Engineer: A loop tyrosine stands out at this site on the target, cobalt-precorrin-7 (C(5))-methyltransferase from Methanomicrobiales.

The target reads: MKVIGVGCGDGMLTEEGIVAIRAARRIYGSSRAIGRAKAHIHPDCSVSVITDYTALGSLPEDTVILSTGDPLLAGLGYPGGEIICGISSLQVAFARVGIPWSTVSVVDAHGRDHEEAIGDAVIDCERKRPVFIIADPKFPVHALAGALRGMECMIYVCQDLGEPDERIITGTPDNPPVPDSKLFCCIVLPERAE

The starting minibinder reads: QTLAQALLQLFEKMENMSAQEQQQVFYQWYEDQYQQLIKSGGSDSKSLEKLLQEVLEDMEEYFAQIIAKEIRKERKKKKHHHHHQ

Computed backbone of the complex, before any changes:
Amino acid sequence: MKVIGVGCGDGMLTEEGIVAIRAARRIYGSSRAIGRAKAHIHPDCSVSVITDYTALGSLPEDTVILSTGDPLLAGLGYPGGEIICGISSLQVAFARVGIPWSTVSVVDAHGRDHEEAIGDAVIDCERKRPVFIIADPKFPVHALAGALRGMECMIYVCQDLGEPDERIITGTPDNPPVPDSKLFCCIVLPERAE
Amino acid sequence: QTLAQALLQLFEKMENMSAQEQQQVFYQWYEDQYQQLIKSGGSDSKSLEKLLQEVLEDMEEYFAQIIAKEIRKERKKKKHHHHHQ
Repeated sequence: MKVIGVGCGDGMLTEEGIVAIRAARRIYGSSRAIGRAKAHIHPDCSVSVITDYTALGSLPEDTVILSTGDPLLAGLGYPGGEIICGISSLQVAFARVGIPWSTVSVVDAHGRDHEEAIGDAVIDCERKRPVFIIADPKFPVHALAGALRGMECMIYVCQDLGEPDERIITGTPDNPPVPDSKLFCCIVLPERAE
Repeated sequence: QTLAQALLQLFEKMENMSAQEQQQVFYQWYEDQYQQLIKSGGSDSKSLEKLLQEVLEDMEEYFAQIIAKEIRKERKKKKHHHHHQ
């Protein structure tokens, strides 16, 4: 089994990814991931849209799974097998803001863990690390801002990274960005002291 | 943004469900929205269909993300149990 990262938008396929896509004869992926790979899929390849993300581990061993972004950043790398990396949403977000990310802390804020995720983000921001938050549409950016009150930092809400309608909304704890009802990620950027 | 509000209400409904239940609820909701779009037959049906497709693609990404998180948590539990033994 191989899992191939297809990146966040058009033109983000790697050469390693393209070679593996062309060799594949059984592909599973999201509609978005399949669309990004479509020009390189062999005509004899069977292609299926994933409708049960809990069942990927039961797929045939010769399956190639297409994962948006990178498979190991909240992607489809969890079934195991060989990983071919992709351009992650983290890389795109930090490129758009123009910030080094070698010290980044990644916080996964999906589901009911919002309060814990905010706590982790505050701790890492206090340690002067940029924080990348993988959020859901209900993630309470206002509560994040409230927990960051008094700290010298910027808050970025990043939507549709790599897509034509990509949007980055910038704010502070006192005037936080307001996400649309879309999936988004956040960057919390502490001000560096000299 | 009526579709945006409907999506937020859907997340409220799903928030205490298992990942498998969330997928079933979402695909039923998606089918209902698509049927409503067909019945309305308005001049903007093509642009609404595009928006609904984007919602589908975002939800596919969301499902990948929550399942990845659940498995990472289970592997963390196994790691602590293994060290105990």

Analyst: That is target Tyr53, which meets the binder's second and third helices. Every structure and binding outcome here is computed, with nothing measured. Each mutant alters the binder's running best and succeeds it only on a predicted gain.

Engineer: What do aspartate in place of Ala4, glutamine in place of Glu60, isoleucine in place of Gln65 and methionine in place of Ile66 do to affinity?

Analyst: They reduce predicted affinity. Asp4 pairs with target Lys182, but the binder shifts, and positions 60 and 65 lose hydrogen bonds to target Ser31 and His110, perhaps the greater cost.

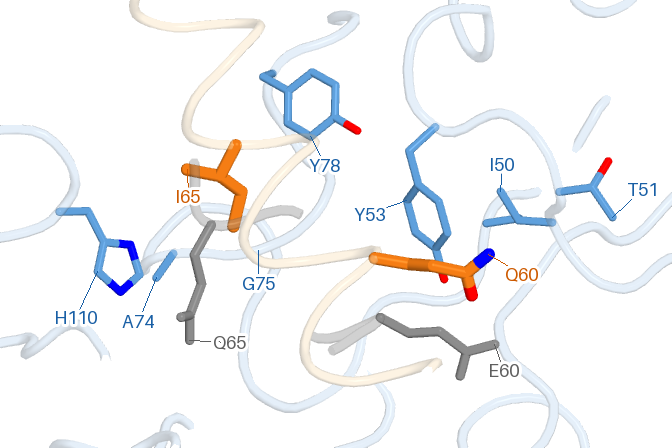
Gln60 and Ile65 near target Tyr53 and Ala74, with old side chains gray, new ones orange and target residues blue. These views use one predicted model apiece and draw its polar contacts as dashes; some don't hold up in repeat predictions, and the text doesn't count them.

Engineer: Is leucine in place of Tyr62, with glutamate in place of Gln65, a gain, a loss or neutral?

Analyst: A predicted loss. Glu65 keeps the hydrogen bond to target His110, but Leu62 no longer reaches that histidine or target Asp136, so the missing ring may matter.

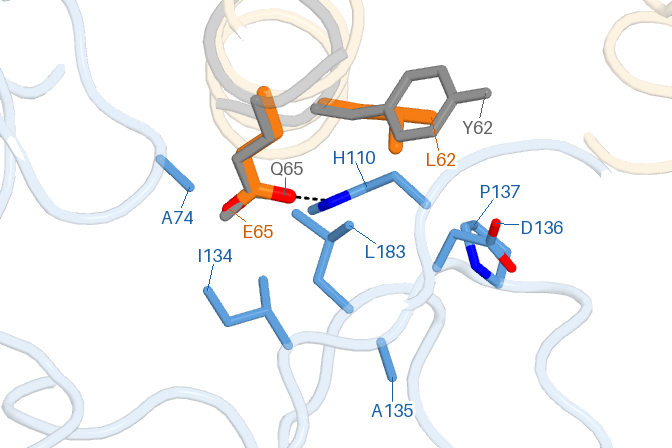
Leu62 and Glu65 near target His110 and Leu183.

Engineer: Is complex formation favoured by alanine in place of Leu7, arginine in place of Glu12, glutamate in place of Ala19 and isoleucine in place of Leu56?

Analyst: Strongly disfavoured in the prediction, with no reliable placement. The original residues make little target contact, leaving this unexplained, though Arg12 might repel target Lys138.

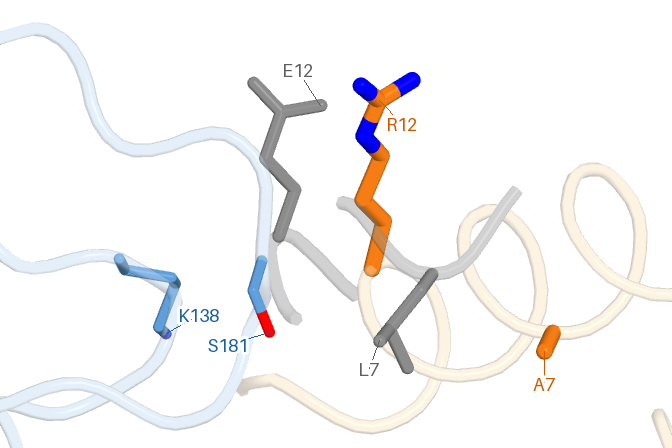
Arg12 and Ala7 with target Lys138 and Ser181.

Engineer: How does affinity respond to glutamine in place of Ala4, phenylalanine in place of Glu54, lysine in place of Tyr62 and leucine in place of Ile67?

Analyst: Predicted affinity drops sharply, and the docking becomes uncertain. Tyr62 ordinarily rests against target Leu183, and Ile67 against target Tyr53 and Tyr78, so two packing points may be disturbed together.

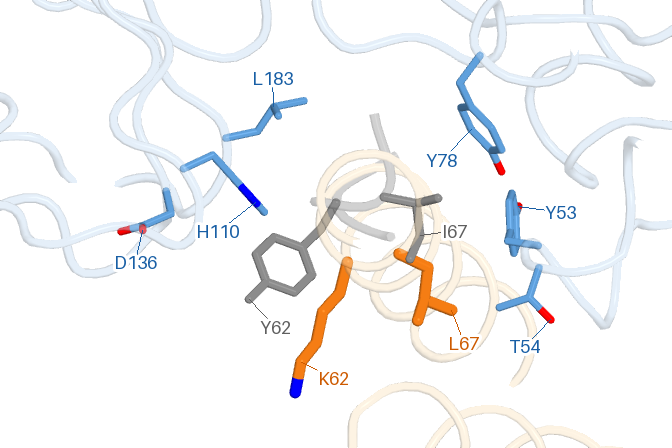
Leu67 and Lys62 with target Tyr53, Tyr78 and Leu183.

Engineer: How would you label arginine in place of Phe63 with methionine in place of Ile67?

Analyst: A large predicted loss, without a dependable arrangement. Both originals lie against target Tyr53, whose ring plausibly prefers them to a charge and a flexible chain.

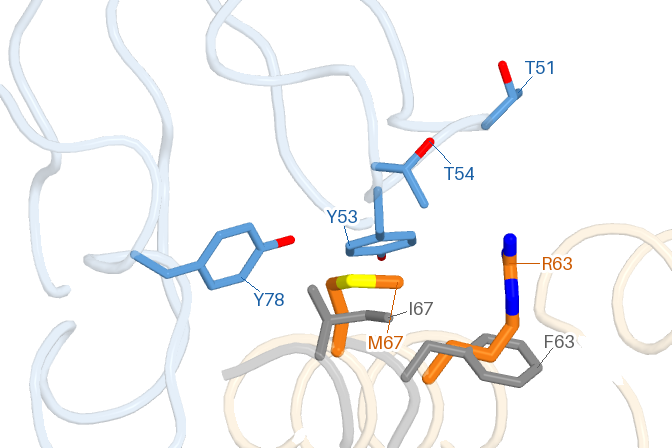
Arg63 and Met67 with target Tyr53 and Tyr78.

Engineer: Do histidine in place of Phe11, glutamine in place of Glu57, arginine in place of Glu60 and glycine in place of Glu61 favour the complex?

Analyst: They are predicted to disfavour it heavily, leaving no convincing fit. Three acids that engage target Ser31 or Arg32 disappear, and glycine may also loosen the third helix.

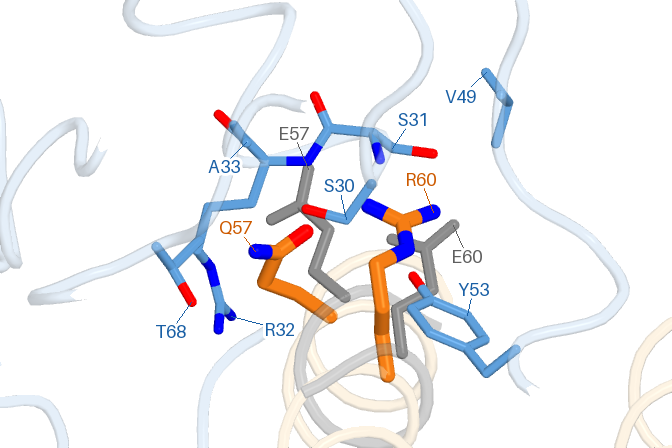
Arg60 and Gln57, overlaid on the earlier pose, near target Ser31 and Arg32.

Engineer: What happens to affinity with leucine in place of Phe11, glutamine in place of Glu60, threonine in place of Ala64 and isoleucine in place of Gln65?

Analyst: It is predicted to fall. Leu11 lets go of target Pro137. Gln60 bonds to target backbone but not the Ser31 side chain, and Ile65 cannot hydrogen-bond to target His110. Any could contribute.

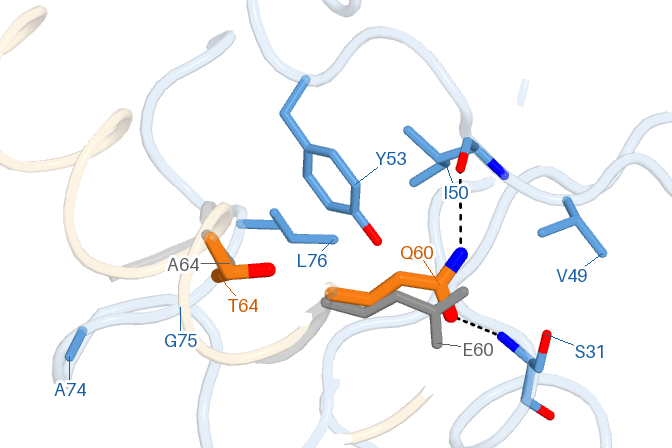
Gln60 and Thr64 near target Ser31 and Gly75.

Engineer: Gain, loss or neutral for serine in place of Ala68 and tyrosine in place of Arg72?

Analyst: A predicted gain, making this the running best. Ser68 keeps alanine's packing and adds a hydrogen bond to the target Gly75 backbone. Tyr72 trades a salt bridge with target Asp108 for packing and a backbone hydrogen bond at target Tyr78. Either or both may help.

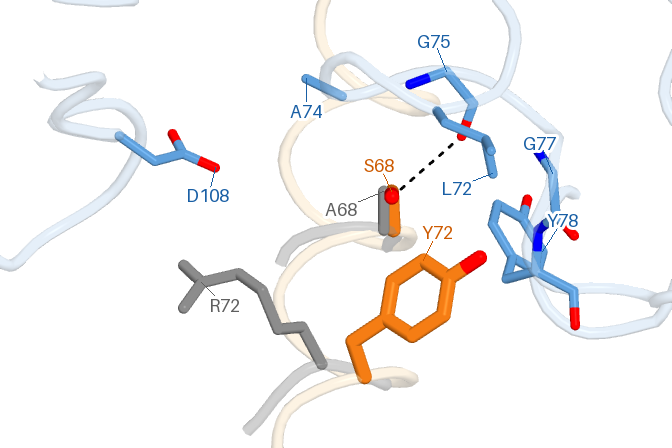
Ser68 and Tyr72 near target Gly75 and Tyr78.

Engineer: Is association favoured by aspartate in place of Leu8 and threonine in place of Ala64?

Analyst: It is predicted to be about unaffected. Asp8 forms a salt bridge with target Lys182, while position 64 exchanges target Tyr53 for Gly75, with no evident net benefit.

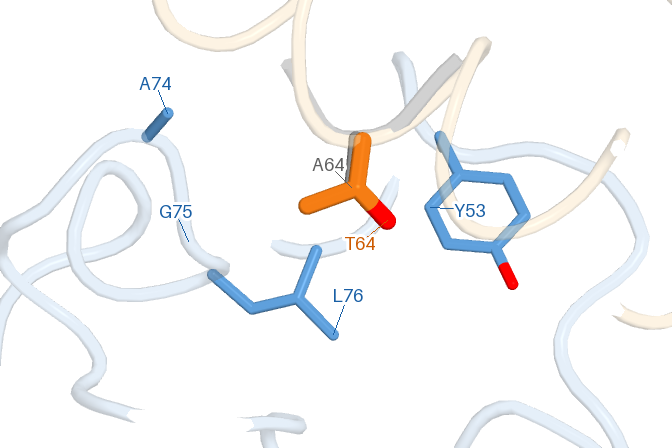
Thr64 near target Gly75 and Leu76.

Engineer: What do asparagine in place of Glu15, serine in place of Met17, lysine in place of Glu61 and glutamate in place of Phe63 do to affinity?

Analyst: They greatly reduce predicted affinity, and no trustworthy complex emerges. Lys61 would put like charge beside target Arg32, and Glu63 removes a ring from target Tyr53. Both are plausible causes.

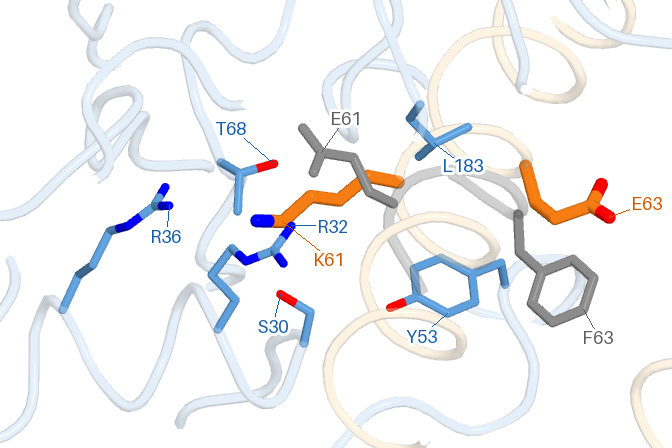
Lys61 and Glu63, overlaid on the earlier pose, near target Arg32 and Tyr53.

Engineer: Which label fits tyrosine in place of Asp58 with isoleucine in place of Glu61?

Analyst: Loss, as modelled. Both pack against target Leu183, but two salt bridges to target Arg32 vanish, suggesting that nonpolar contact cannot replace charge pairing here.

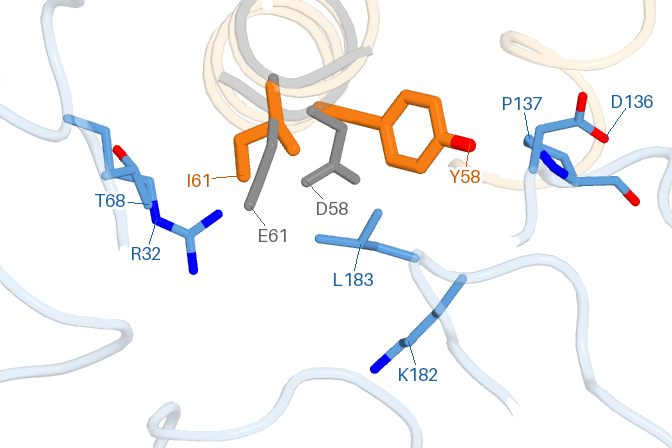
Tyr58 and Ile61 near target Arg32 and Leu183.

Engineer: Is the complex favoured or disfavoured by glycine in place of Ser18 and threonine in place of Gln53?

Analyst: Neither, by prediction. Loop position 18 has no lasting target contact, and Gln53 only grazes target Ser31, so there seems little to lose.

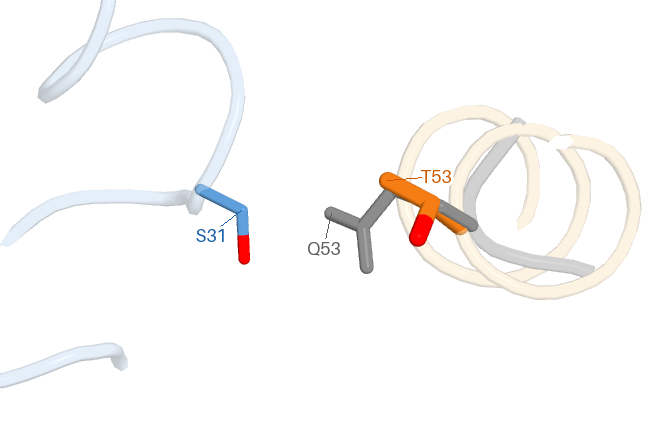
Thr53 with target Ser31.

Engineer: How does affinity change with leucine in place of Phe11 and serine in place of Ala64?

Analyst: Predicted affinity declines. Ser64 keeps alanine's neighbours, whereas Leu11 again loses target Pro137. That suggests the first helix needs the aromatic ring's reach, though serine could share the cost.

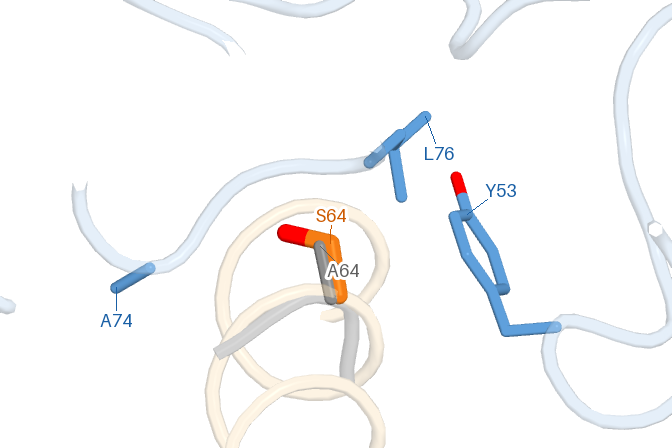
Ser64 near target Tyr53 and Leu76.

Engineer: How would you classify isoleucine in place of Ala6, aspartate in place of Glu12, phenylalanine in place of Tyr27 and threonine in place of Ala64?

Analyst: A predicted gain, and all four enter the running best. Asp12 turns a glancing contact with target Lys138 into a salt bridge. Phe27 stays against target Thr51, Ile6 makes no steady contact, and Thr64 meets target Gly75 and Leu76. Binder Leu7 and Gln53 also gain contacts. Thr64 has appeared without a gain, so the others may matter, but none is isolated.

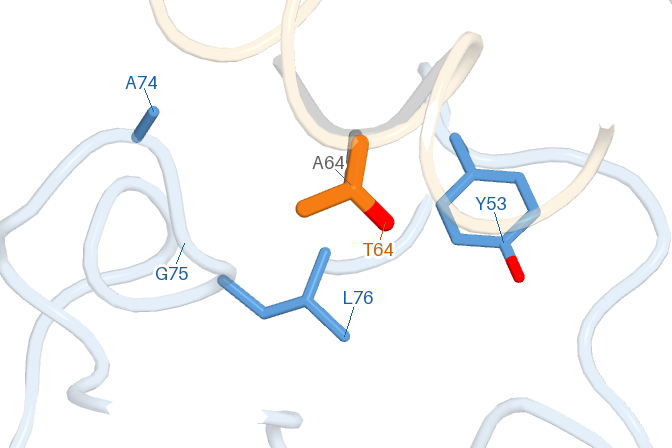
Thr64 near target Ala74, Gly75 and Leu76.

Engineer: Do valine in place of Ile67 and glutamate in place of Lys77 favour complex formation?

Analyst: The prediction barely moves. Valine, branched like isoleucine, still contacts target Tyr53, Thr54 and Tyr78, and position 77 stays clear of the target.

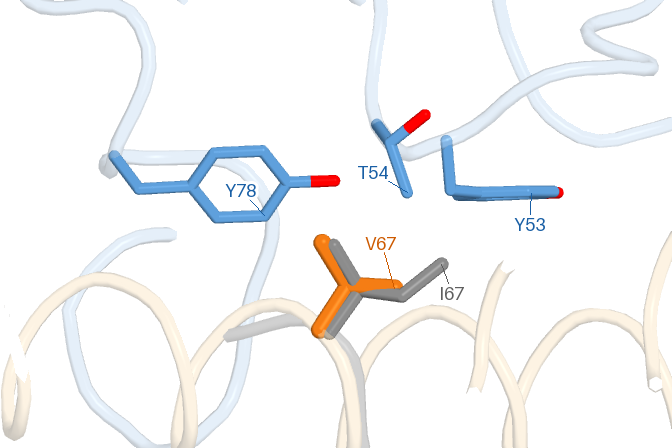
Val67 near target Tyr53, Thr54 and Tyr78.

Engineer: What is the effect on affinity of aspartate in place of Glu15, lysine in place of Gln53, aspartate in place of Glu61 and glutamine in place of Ser68?

Analyst: Predicted affinity stays about level. Asp15 and Asp61 pair with target Lys138 and Arg32. Lys53 drops a hydrogen bond to target Ser31, and Gln68 bonds to target Asp108 instead of Gly75. These exchanges may balance.

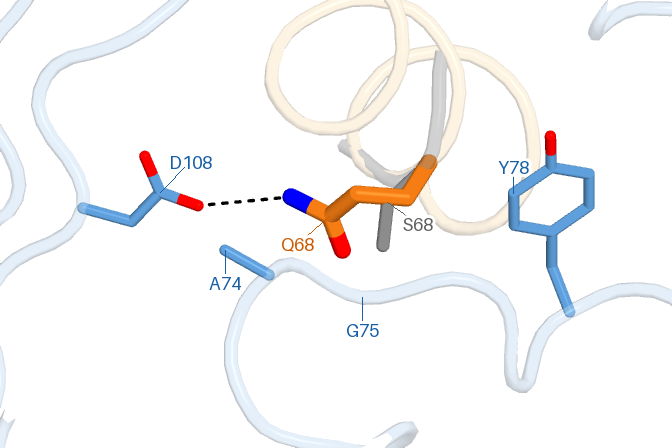
Gln68 near target Tyr78 and Asp108.

Engineer: Is leucine in place of Glu60, with lysine in place of Arg75, a gain, a loss or neutral?

Analyst: A large predicted loss. Lys75 preserves the backbone hydrogen bond to target Tyr78, but Leu60 forfeits both bonds to target Ser31, making it the likelier cause.

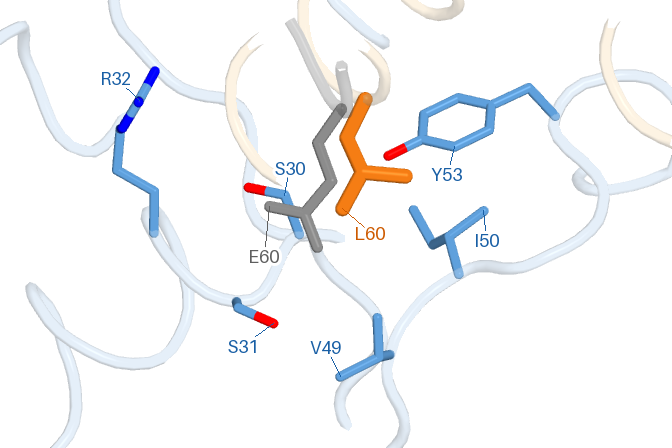
Leu60 near target Ser30, Ser31 and Tyr53.

Engineer: Which design is best overall, and what does this target want?

Analyst: The one combining Ile6, Asp12, Phe27, Thr64, Ser68 and Tyr72 has the best predicted binding: QTLAQILLQLFDKMENMSAQEQQQVFFQWYEDQYQQLIKSGGSDSKSLEKLLQEVLEDMEEYFTQIISKEIYKERKKKKHHHHHQ

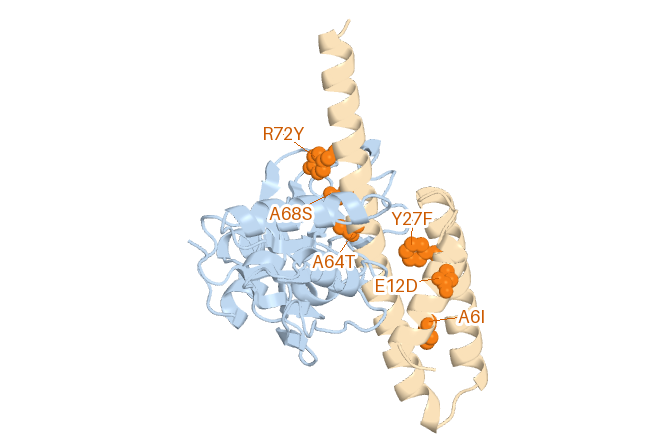
The final complex, with the target pale blue, the binder pale orange and changed side chains as orange spheres.

Analyst: The predictions favour an interface carried by the binder's third helix. They favour Glu60 at target Ser31, acids at 57, 58 and 61 around target Arg32, and a hydrogen-bonding side chain at 65 for target His110. For packing, they favour aromatics at 62 and 63, isoleucine or valine at 67, and serine or glutamine at 68 with Tyr72 against target Tyr78. On the first helix, they favour Phe11 against target Pro137 and acids near target Lys138.

Avoid replacing Glu60, putting positive or nonpolar side chains opposite target Arg32, or giving up the rings at 11, 62 and 63. Because replacements always come in groups, each of these preferences is an inference.